The target is an ASCH domain-containing protein from Empedobacter, and the sequence used here may represent just one of its domains. The binder is a 113-residue nanobody.

Target sequence: MTNLFQANPNQYFSLIGKSVNDELFQSFQTEFESDISEQNIPQGKIVLYKEKGISVKIVDEMIVSIKFYLSPNPICKVYEGQNIFDLNRNIDETQVRKSNDYQRIINNDPNRLANDYSRLNCLFSFDSMTGEFLTIEILNKL

Starting nanobody: QVQLQESGGGLVQAGGSLRLSCAASGNFFSLNTYGWYRQAPGKEREFVAAISSGGSTKYADSVKGRFTISRDNAKNTVYLQMNSLKPEDTAVYYCASSNGDYWGQGTQVTVSS

Backbone model:
């Protein structure tokens, strides 16, 4: 019943690599009892917390990533919690592209609708046509 | 639970036309970029076309002049008009949004010679 994650966003990083049976993830699920949607993927599933603007990717019963949705979209509400990793959600792609702190990620699908940048085990995604800041995703490794 | 749903695929003769639809559920359709991708058997998924919230469009070179992407914000729907179809266009076509990890089941397009 606490706000362990919402009051301390660094706790989201602690979920990465945990089993779905770990007490920390059970605390997360209790705190985020919202409109939940699940989608199966080849390697596991994605759990979407629609009212909170968060999704969790689970592979082999392990939490491999947590994604935060930062712009209006038809999938879920915008994440309105505290900044993740002290990052200002108002950063635009031009600032990120010029910064030595971010590395552009060139994936095997160059036609993806988003431009991706990495920093400190987080992936920052921007709309490739408009430059809008779309998501932050906490990953185990990039 | 599907947030994007593709329809309109089928079997068509070379030189023919098809119109694909992608119905989006939820709010804020008009604020997002949407696109179409396709995947032929044994090949990697490839970009086909995209349309931004402002109406700007982008096309893969292989479909320019033959395919037209459009959107109807009142119906929360994105369309792909495919003209002058070739056997090489045979694939499963998927709709996606720029801020979603979710893809529909796709719609099969088969172009016979």
């Amino acid at each position: 019943m606490t706000n362990l994650f919402q009051a301390n966003p660094n706790q989201y990083f602690s979920l990465i690599g945990k089993s779905v049976n770990d007490e920390l993830f059970q605390s997360f699920q209790t705190e985020f009892e919202s409109d939940i949607s699940e989608q199966n993927i080849p390697q596991g599933k994605i759990v979407l917390y629609k009212e909170k603007g968060i999704s969790v990717k689970i592979v082999d019963e392990m939490i491999v990533s947590i994604k935060f949705y930062l712009s209006p979209n038809p999938i879920c509400k915008v994440y309105e919690g505290q900044n993740i990793f002290d990052l200002n959600r108002n950063i635009d792609e031009t600032q990120v592209r010029k910064s030595n702190d971010y590395q552009r990620i060139i994936n095997n699908d160059p036609n993806r609708l988003a431009n991706d940048y990495s920093r400190l085990n987080c992936l920052f995604s921007f709309d490739s046509m408009t430059g809008e800041f779309l998501t932050i995703e906490i990953l185990n490794k990039l | 639970q599907v947030q994007l749903q593709e329809s309109g695929g089928g079997l068509v003769q070379a030189g023919g036309s098809l119109r694909l639809s992608c119905a989006a559920s939820g709010n804020f359709f008009s604020l997002n970029t949407y696109g179409w991708y396709r995947q032929a058997p044994g090949k990697e998924r490839e970009f086909v076309a995209a349309i931004s919230s402002g109406g700007s469009t982008k096309y893969a070179d292989s479909v320019k002049g033959r395919f037209t992407i459009s959107r109807d914000n009142a119906k929360n729907t994105v369309y792909l008009q495919m003209n002058s179809l070739k056997p090489e266009d045979t694939a499963v076509y998927y709709c996606a949004s720029s801020n979603g990890d979710y893809w529909g089941q796709g719609t099969q397009v088969t172009v016979s010679s």

The site spans strands and loops of the target. The strands supply hydrophobic residues, including Ile46, Leu48 and Leu134, alongside polar Gln39 and charged Lys67 and Asp127. The loops supply the stretch from Ser71 to Ile75, as well as Asn111, Leu113 and Met129. Both chains are numbered sequentially, with no antibody numbering scheme.

In the starting model, the nanobody's CDR1 lies against the target's Pro72 and Asn73, CDR2 meets Met129, and the framework meets Asn111 and Leu113. Binder residues Thr33 and Ser98 hydrogen-bond to the target's Asp127, and the binder's Asp101 forms a salt bridge with Lys67.

None of these nanobodies has been made or assayed, so every structure and binding effect is a prediction. Each trial applies one or two swaps to the reference, the best design so far, which is initially the starting nanobody.

## Trial 1: Position 34

Y34N, in CDR1, is predicted to be harmful. The binder's Tyr34 only grazes the target's Pro74 and Leu113, yet with asparagine the complex can no longer be modelled with confidence. Such light contacts do not explain the loss, though the ring may support neighbouring binder residues in a way a small amide cannot. Tyr34 stays.

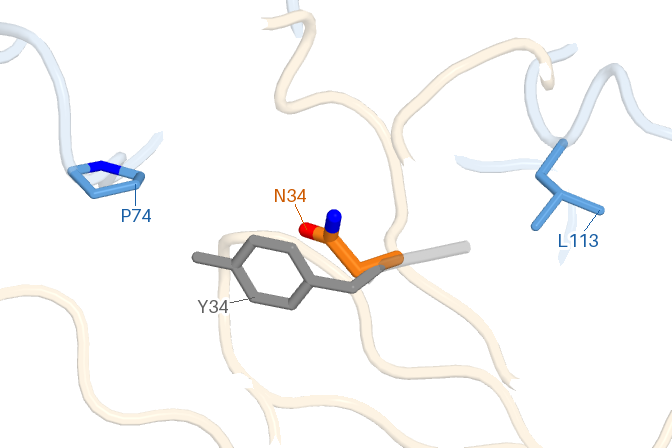
Y34N beside the target's Pro74 and Leu113, with the old side chain gray, the new one orange and target residues blue. Throughout, dashed lines are the polar contacts of just the one model drawn; the text counts only contacts that most of the models share.

## Trial 2: Positions 56 and 102

The pair S56M+Y102L is predicted to be harmless, with no clear gain. In CDR2, Met56 rests against the target's Met129, which serine hardly reached, and the binder's Ala50 settles against Leu113. In CDR3, Leu102 keeps the tyrosine's contacts with the target's Gln39 and Ile75 but loses Leu48. Gains and losses in nonpolar contact may cancel, or each may matter little. Neither swap is kept.

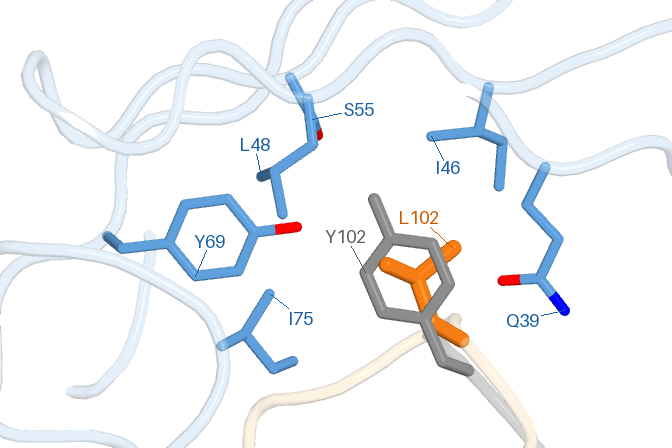
Y102L among target residues including Gln39, Ile46, Leu48 and Ile75.

## Trial 3: Position 50

For A50Y, the prediction is a harmful effect. Ala50 of CDR2 sits at the edge of contact with the target's Leu113 and Met129, and the tyrosine variant has no reliable placement. A ring could suit these hydrophobic neighbours chemically, but there may be too little room for one. The reference is unchanged.

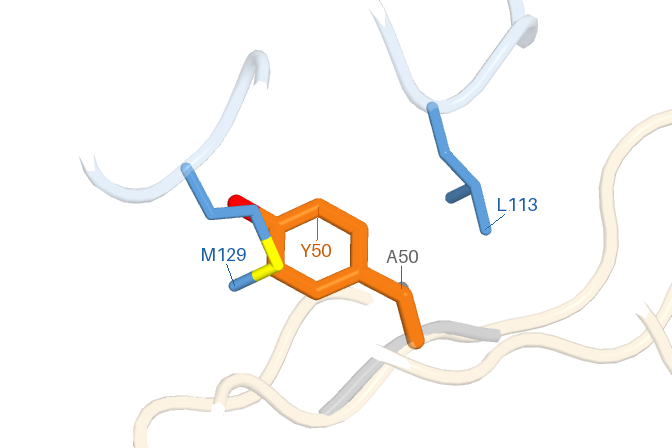
A50Y, overlaid on the reference pose, near the target's Leu113 and Met129.

## Trial 4: Position 98

S98D, in CDR3, is predicted to be harmful. The binder's Ser98 hydrogen-bonds to the target's Asp127, whereas the aspartate variant yields no trustworthy complex. The likely cause is that a hydroxyl able to donate a hydrogen bond gives way to a carboxylate, setting two negative charges side by side. The swap is dropped.

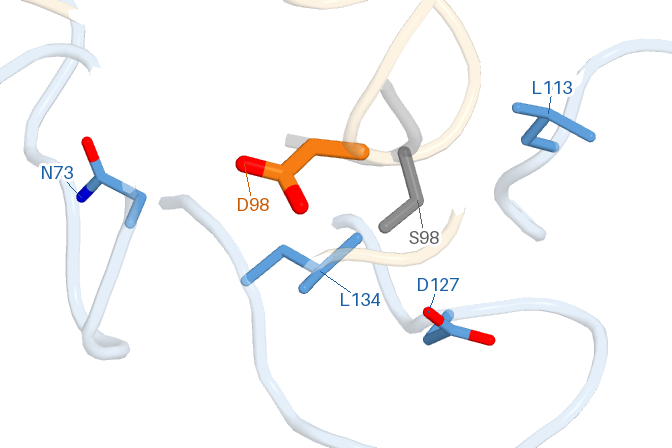
S98D, overlaid on the reference pose, with the target's Asn73, Leu113, Asp127 and Leu134.

## Trial 5: Position 98 again

S98E is also predicted to be harmful. Glutamate likewise removes the hydroxyl that bonds to the target's Asp127, and the binding mode again becomes uncertain. An extra methylene does not rescue the acid, which suggests that the charge is unwelcome at either length. The reference stands.

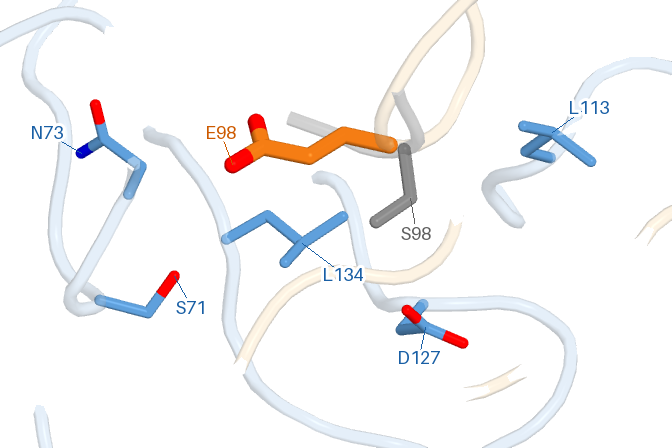
S98E, overlaid on the reference pose, with the target's Ser71, Asn73, Leu113, Asp127 and Leu134.

## Trial 6: Positions 33 and 35

Together, T33S+G35N are predicted to be harmful. In the reference CDR1, Thr33 hydrogen-bonds to the target's Asp127 and leans on Met129, while Gly35 just brushes Leu113. The variant cannot be placed with confidence. Serine keeps the hydroxyl but lacks a methyl group, and asparagine adds bulk where there was no side chain. Either change could be responsible, and both are discarded.

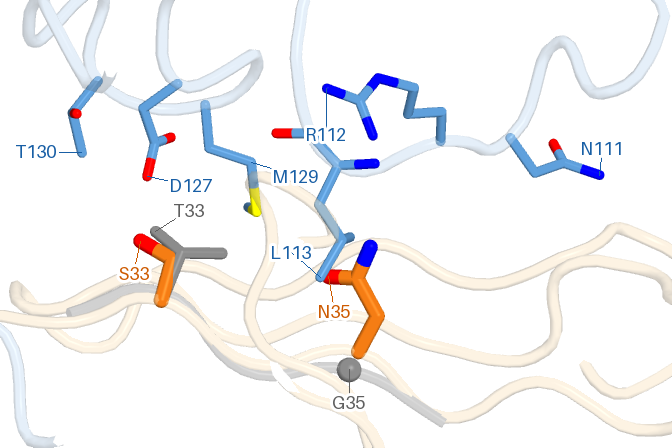
T33S+G35N, overlaid on the reference pose, with target residues including Leu113, Asp127 and Met129.

## Trial 7: Position 51

I51T, in CDR2, is predicted to be harmless. Isoleucine and threonine both make only marginal contact with the target's Met129, so this side chain appears to contribute little to recognition. With nothing gained, the reference keeps Ile51.

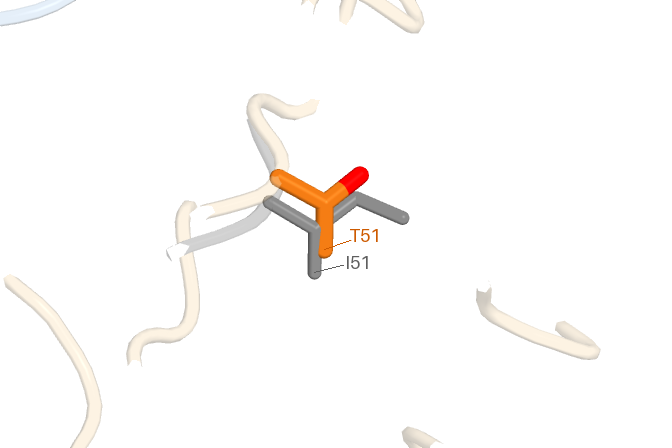
I51T, with no target residue close enough to be drawn.

## Trial 8: Positions 27 and 50

A harmful effect is predicted for N27V+A50V. Asn27 of CDR1 skims the target's Asn73 and Pro74, and Ala50 skims Leu113 and Met129. With both valines, no dependable pose emerges. Crowding at position 50 would agree with the tyrosine result, but the loss of Asn27 could also be the cause. Neither swap is carried forward.

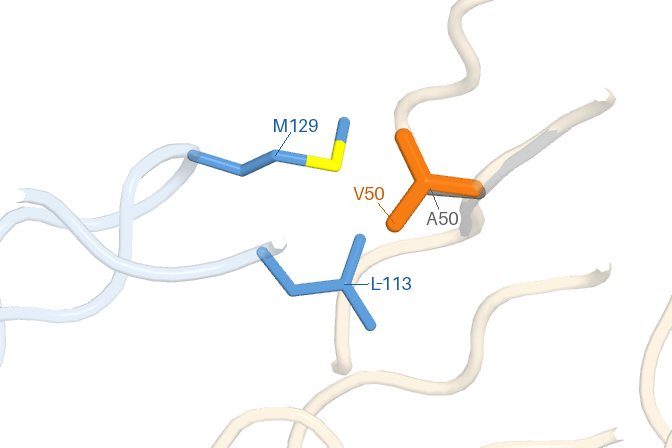
A50V, overlaid on the reference pose, beside the target's Leu113 and Met129.

## Trial 9: Positions 98 and 99

S98V+N99Q, both in CDR3, is predicted to be helpful. Val98 gives up the hydrogen bond to the target's Asp127 and instead nestles against Leu113, Asp127 and Leu134. Gln99 reaches the target's Tyr69 and Asn73, which the shorter asparagine barely approached. Elsewhere in the binder, Ala50 gains contact with Leu113 and Ser97 with Pro74, while Thr33 loses Met129.

The serine's hydrogen bond is therefore dispensable in this setting. Unlike the two acids, valine is uncharged and plausibly suits the flanking leucines, although its share of the gain cannot be separated from that of Gln99. This variant becomes the reference.

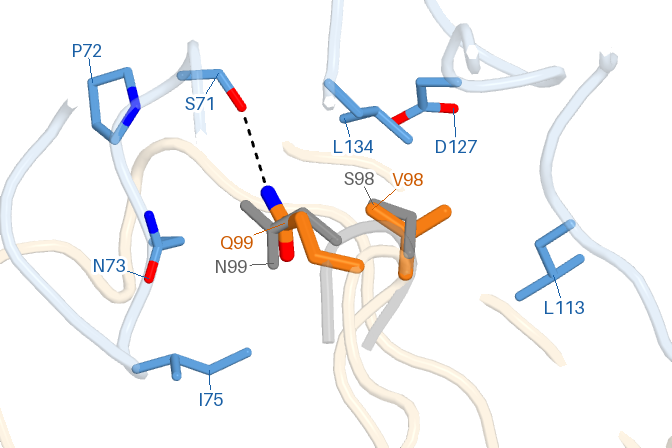
S98V+N99Q with target residues including Asn73, Leu113, Asp127 and Leu134.

## Trial 10: Positions 32 and 52

N32K+S52N is predicted to be severely harmful. Asn32 of CDR1 hydrogen-bonds to the backbone of the target's Pro72, and Ser52 of CDR2 lies against Met129. The variant has no convincing binding mode. A long, charged lysine may fit poorly against the proline loop, or asparagine may crowd Met129; the trial cannot tell these apart. Both swaps are set aside.

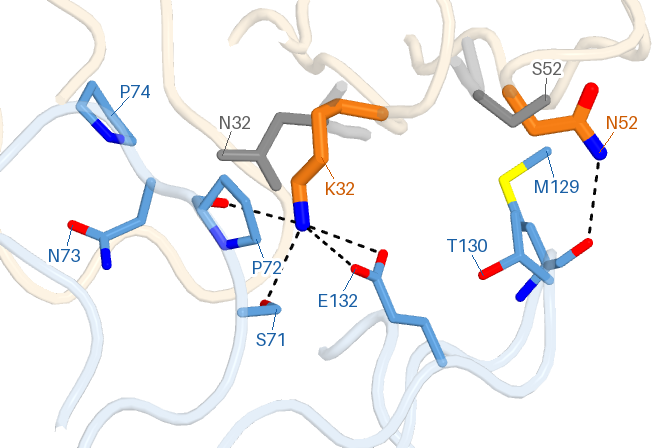
N32K+S52N with target residues including Pro72, Asn73, Pro74 and Met129.

## Trial 11: Position 52

On its own, S52A is predicted to be harmless. Alanine touches the target's Met129 just as serine does, implying that a small side chain suffices and the hydroxyl adds little. The reference retains Ser52.

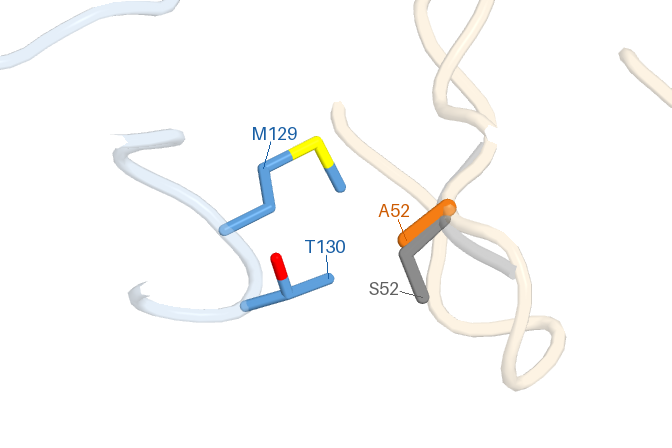
S52A next to the target's Met129 and Thr130.

## Trial 12: Positions 52 and 102

The combination S52M+Y102W is predicted to be harmful. Met52 maintains contact with the target's Met129. In the current reference, Tyr102 meets the target's Gln39, Ile46 and Ile75, and tryptophan extends this to Ser37, Glu38 and Leu48. The binder's Trp103 gains a backbone hydrogen bond to Gln39, while its Leu31 loses Pro72.

The broader contact does not explain the poorer result. Either larger side chain might shift the nanobody enough to loosen CDR1. Neither is kept.

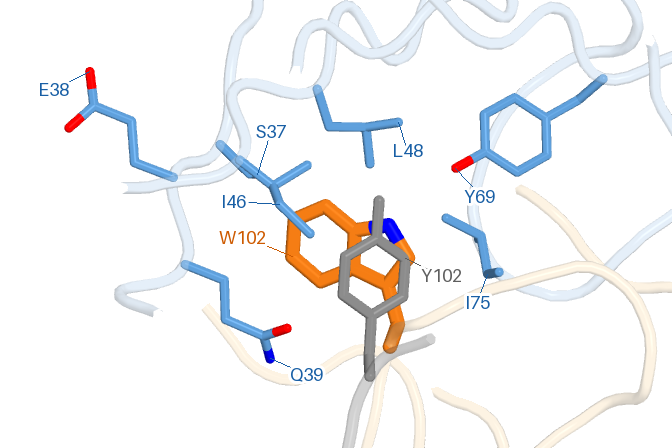
Y102W with target residues including Ser37, Glu38, Gln39, Ile46, Leu48 and Ile75.

## Trial 13: Position 52 again

S52L is predicted to be strongly harmful. Serine fits against the target's Met129, but leucine leaves the complex without a credible pose. Space seems to be limiting. Serine and alanine fit, flexible methionine at least preserves a pose, and both variants with a branched side chain, leucine or asparagine, lose it. Ser52 remains.

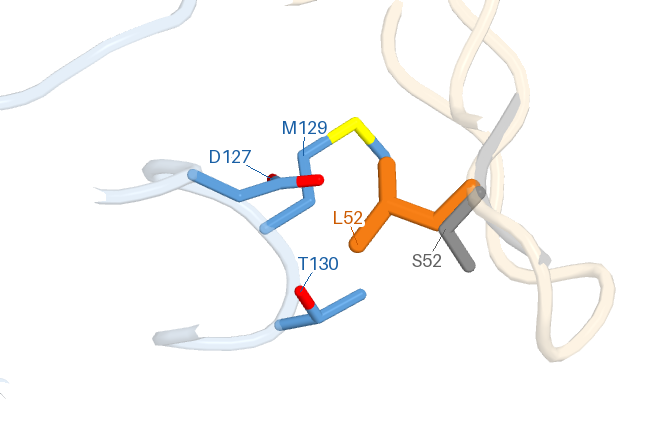
S52L, overlaid on the reference pose, near the target's Asp127, Met129 and Thr130.

## Trial 14: Position 102

Y102F is predicted to be helpful. Phenylalanine keeps the contacts with the target's Gln39, Ile46 and Ile75 and adds Leu48, while the binder's Trp103 gains a backbone hydrogen bond to Gln39. Removing the hydroxyl probably lets the ring sit more comfortably on this largely hydrophobic patch. The tryptophan variant made the same hydrogen bond, so that bond alone does not ensure a gain. Phe102 enters the reference.

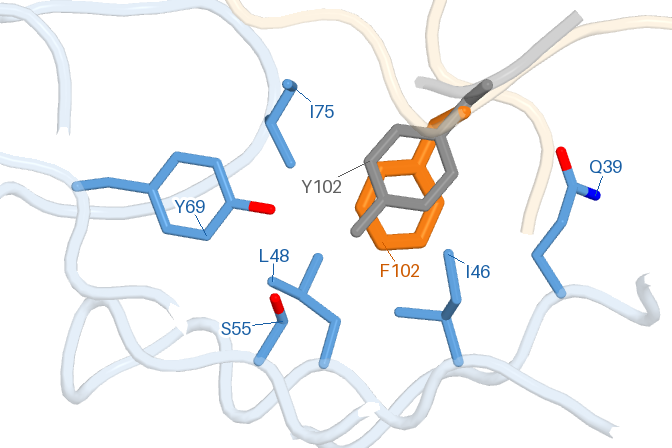
Y102F among target residues including Gln39, Ile46, Leu48 and Ile75.

## Trial 15: Positions 28 and 32

In CDR1, F28G+N32T is predicted to be helpful. Phe28 rests on the target's Pro72, whereas glycine only grazes Pro72 and Asn73. Asn32 no longer makes its backbone hydrogen bond in this reference, and threonine has the same faint contacts with the target's Pro72, Asn73 and Pro74. The contacts do not account for the gain, which might come from a change in loop shape or flexibility. Both swaps are kept.

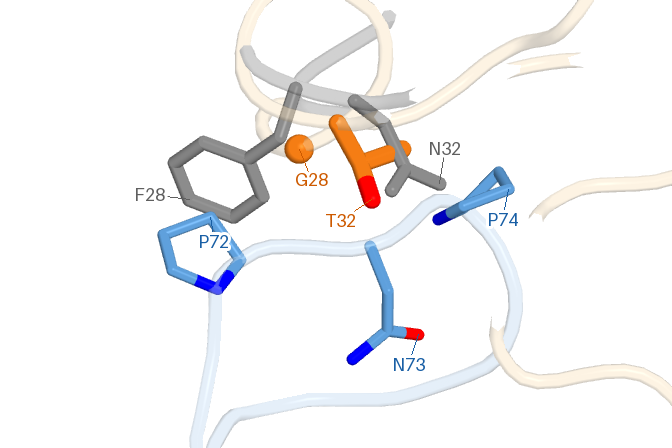
F28G+N32T beside the target's Pro72, Asn73 and Pro74.

## The resulting design

The best design carries F28G+N32T+S98V+N99Q+Y102F. It is predicted to be far better than the starting nanobody, and its interface is modelled with confidence.

Final nanobody: QVQLQESGGGLVQAGGSLRLSCAASGNGFSLTTYGWYRQAPGKEREFVAAISSGGSTKYADSVKGRFTISRDNAKNTVYLQMNSLKPEDTAVYYCASVQGDFWGQGTQVTVSS

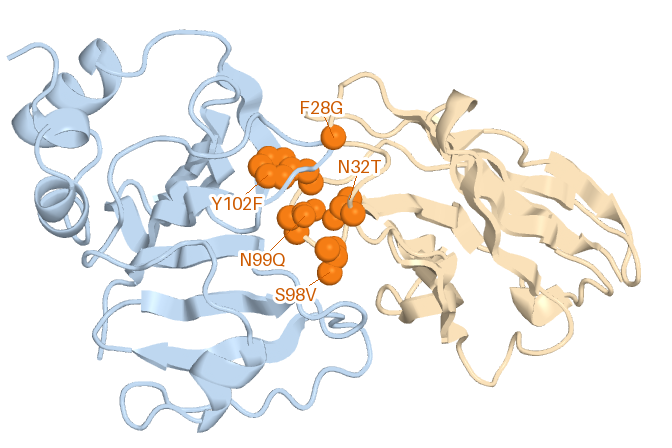
The whole final complex, with the target pale blue, the binder pale orange and side chains that differ from the start as orange spheres.

## What the target wants

The predictions favor a CDR3 that combines hydrophobic fit with a few polar anchors. At binder position 102, they favor phenylalanine against the target's Gln39, Ile46, Leu48 and Ile75. At 98 and 99, they favor valine against Leu113 and Leu134, paired with a glutamine that meets Tyr69 and Asn73 and hydrogen-bonds to Ser71. The binder's Asp101 keeps its salt bridge with Lys67, though it is never varied.

Around this core, the final model has the binder's Thr33 hydrogen-bonded to Asp127, Tyr34 against Pro74 and Leu31 against Pro72. Framework residues Arg45 and Phe47 make backbone hydrogen bonds to the target's Asn111, and Trp103 makes one to Gln39. The predictions favor small side chains facing Leu113 and Met129, with alanine at binder position 50 and serine or alanine at 52. Gly28 and Thr32 are favored as a pair.

The predictions argue against an acid at binder position 98, tyrosine at 50, leucine at 52 and asparagine in place of Tyr34. They also give no support to enlarging side chains merely to touch more of the target.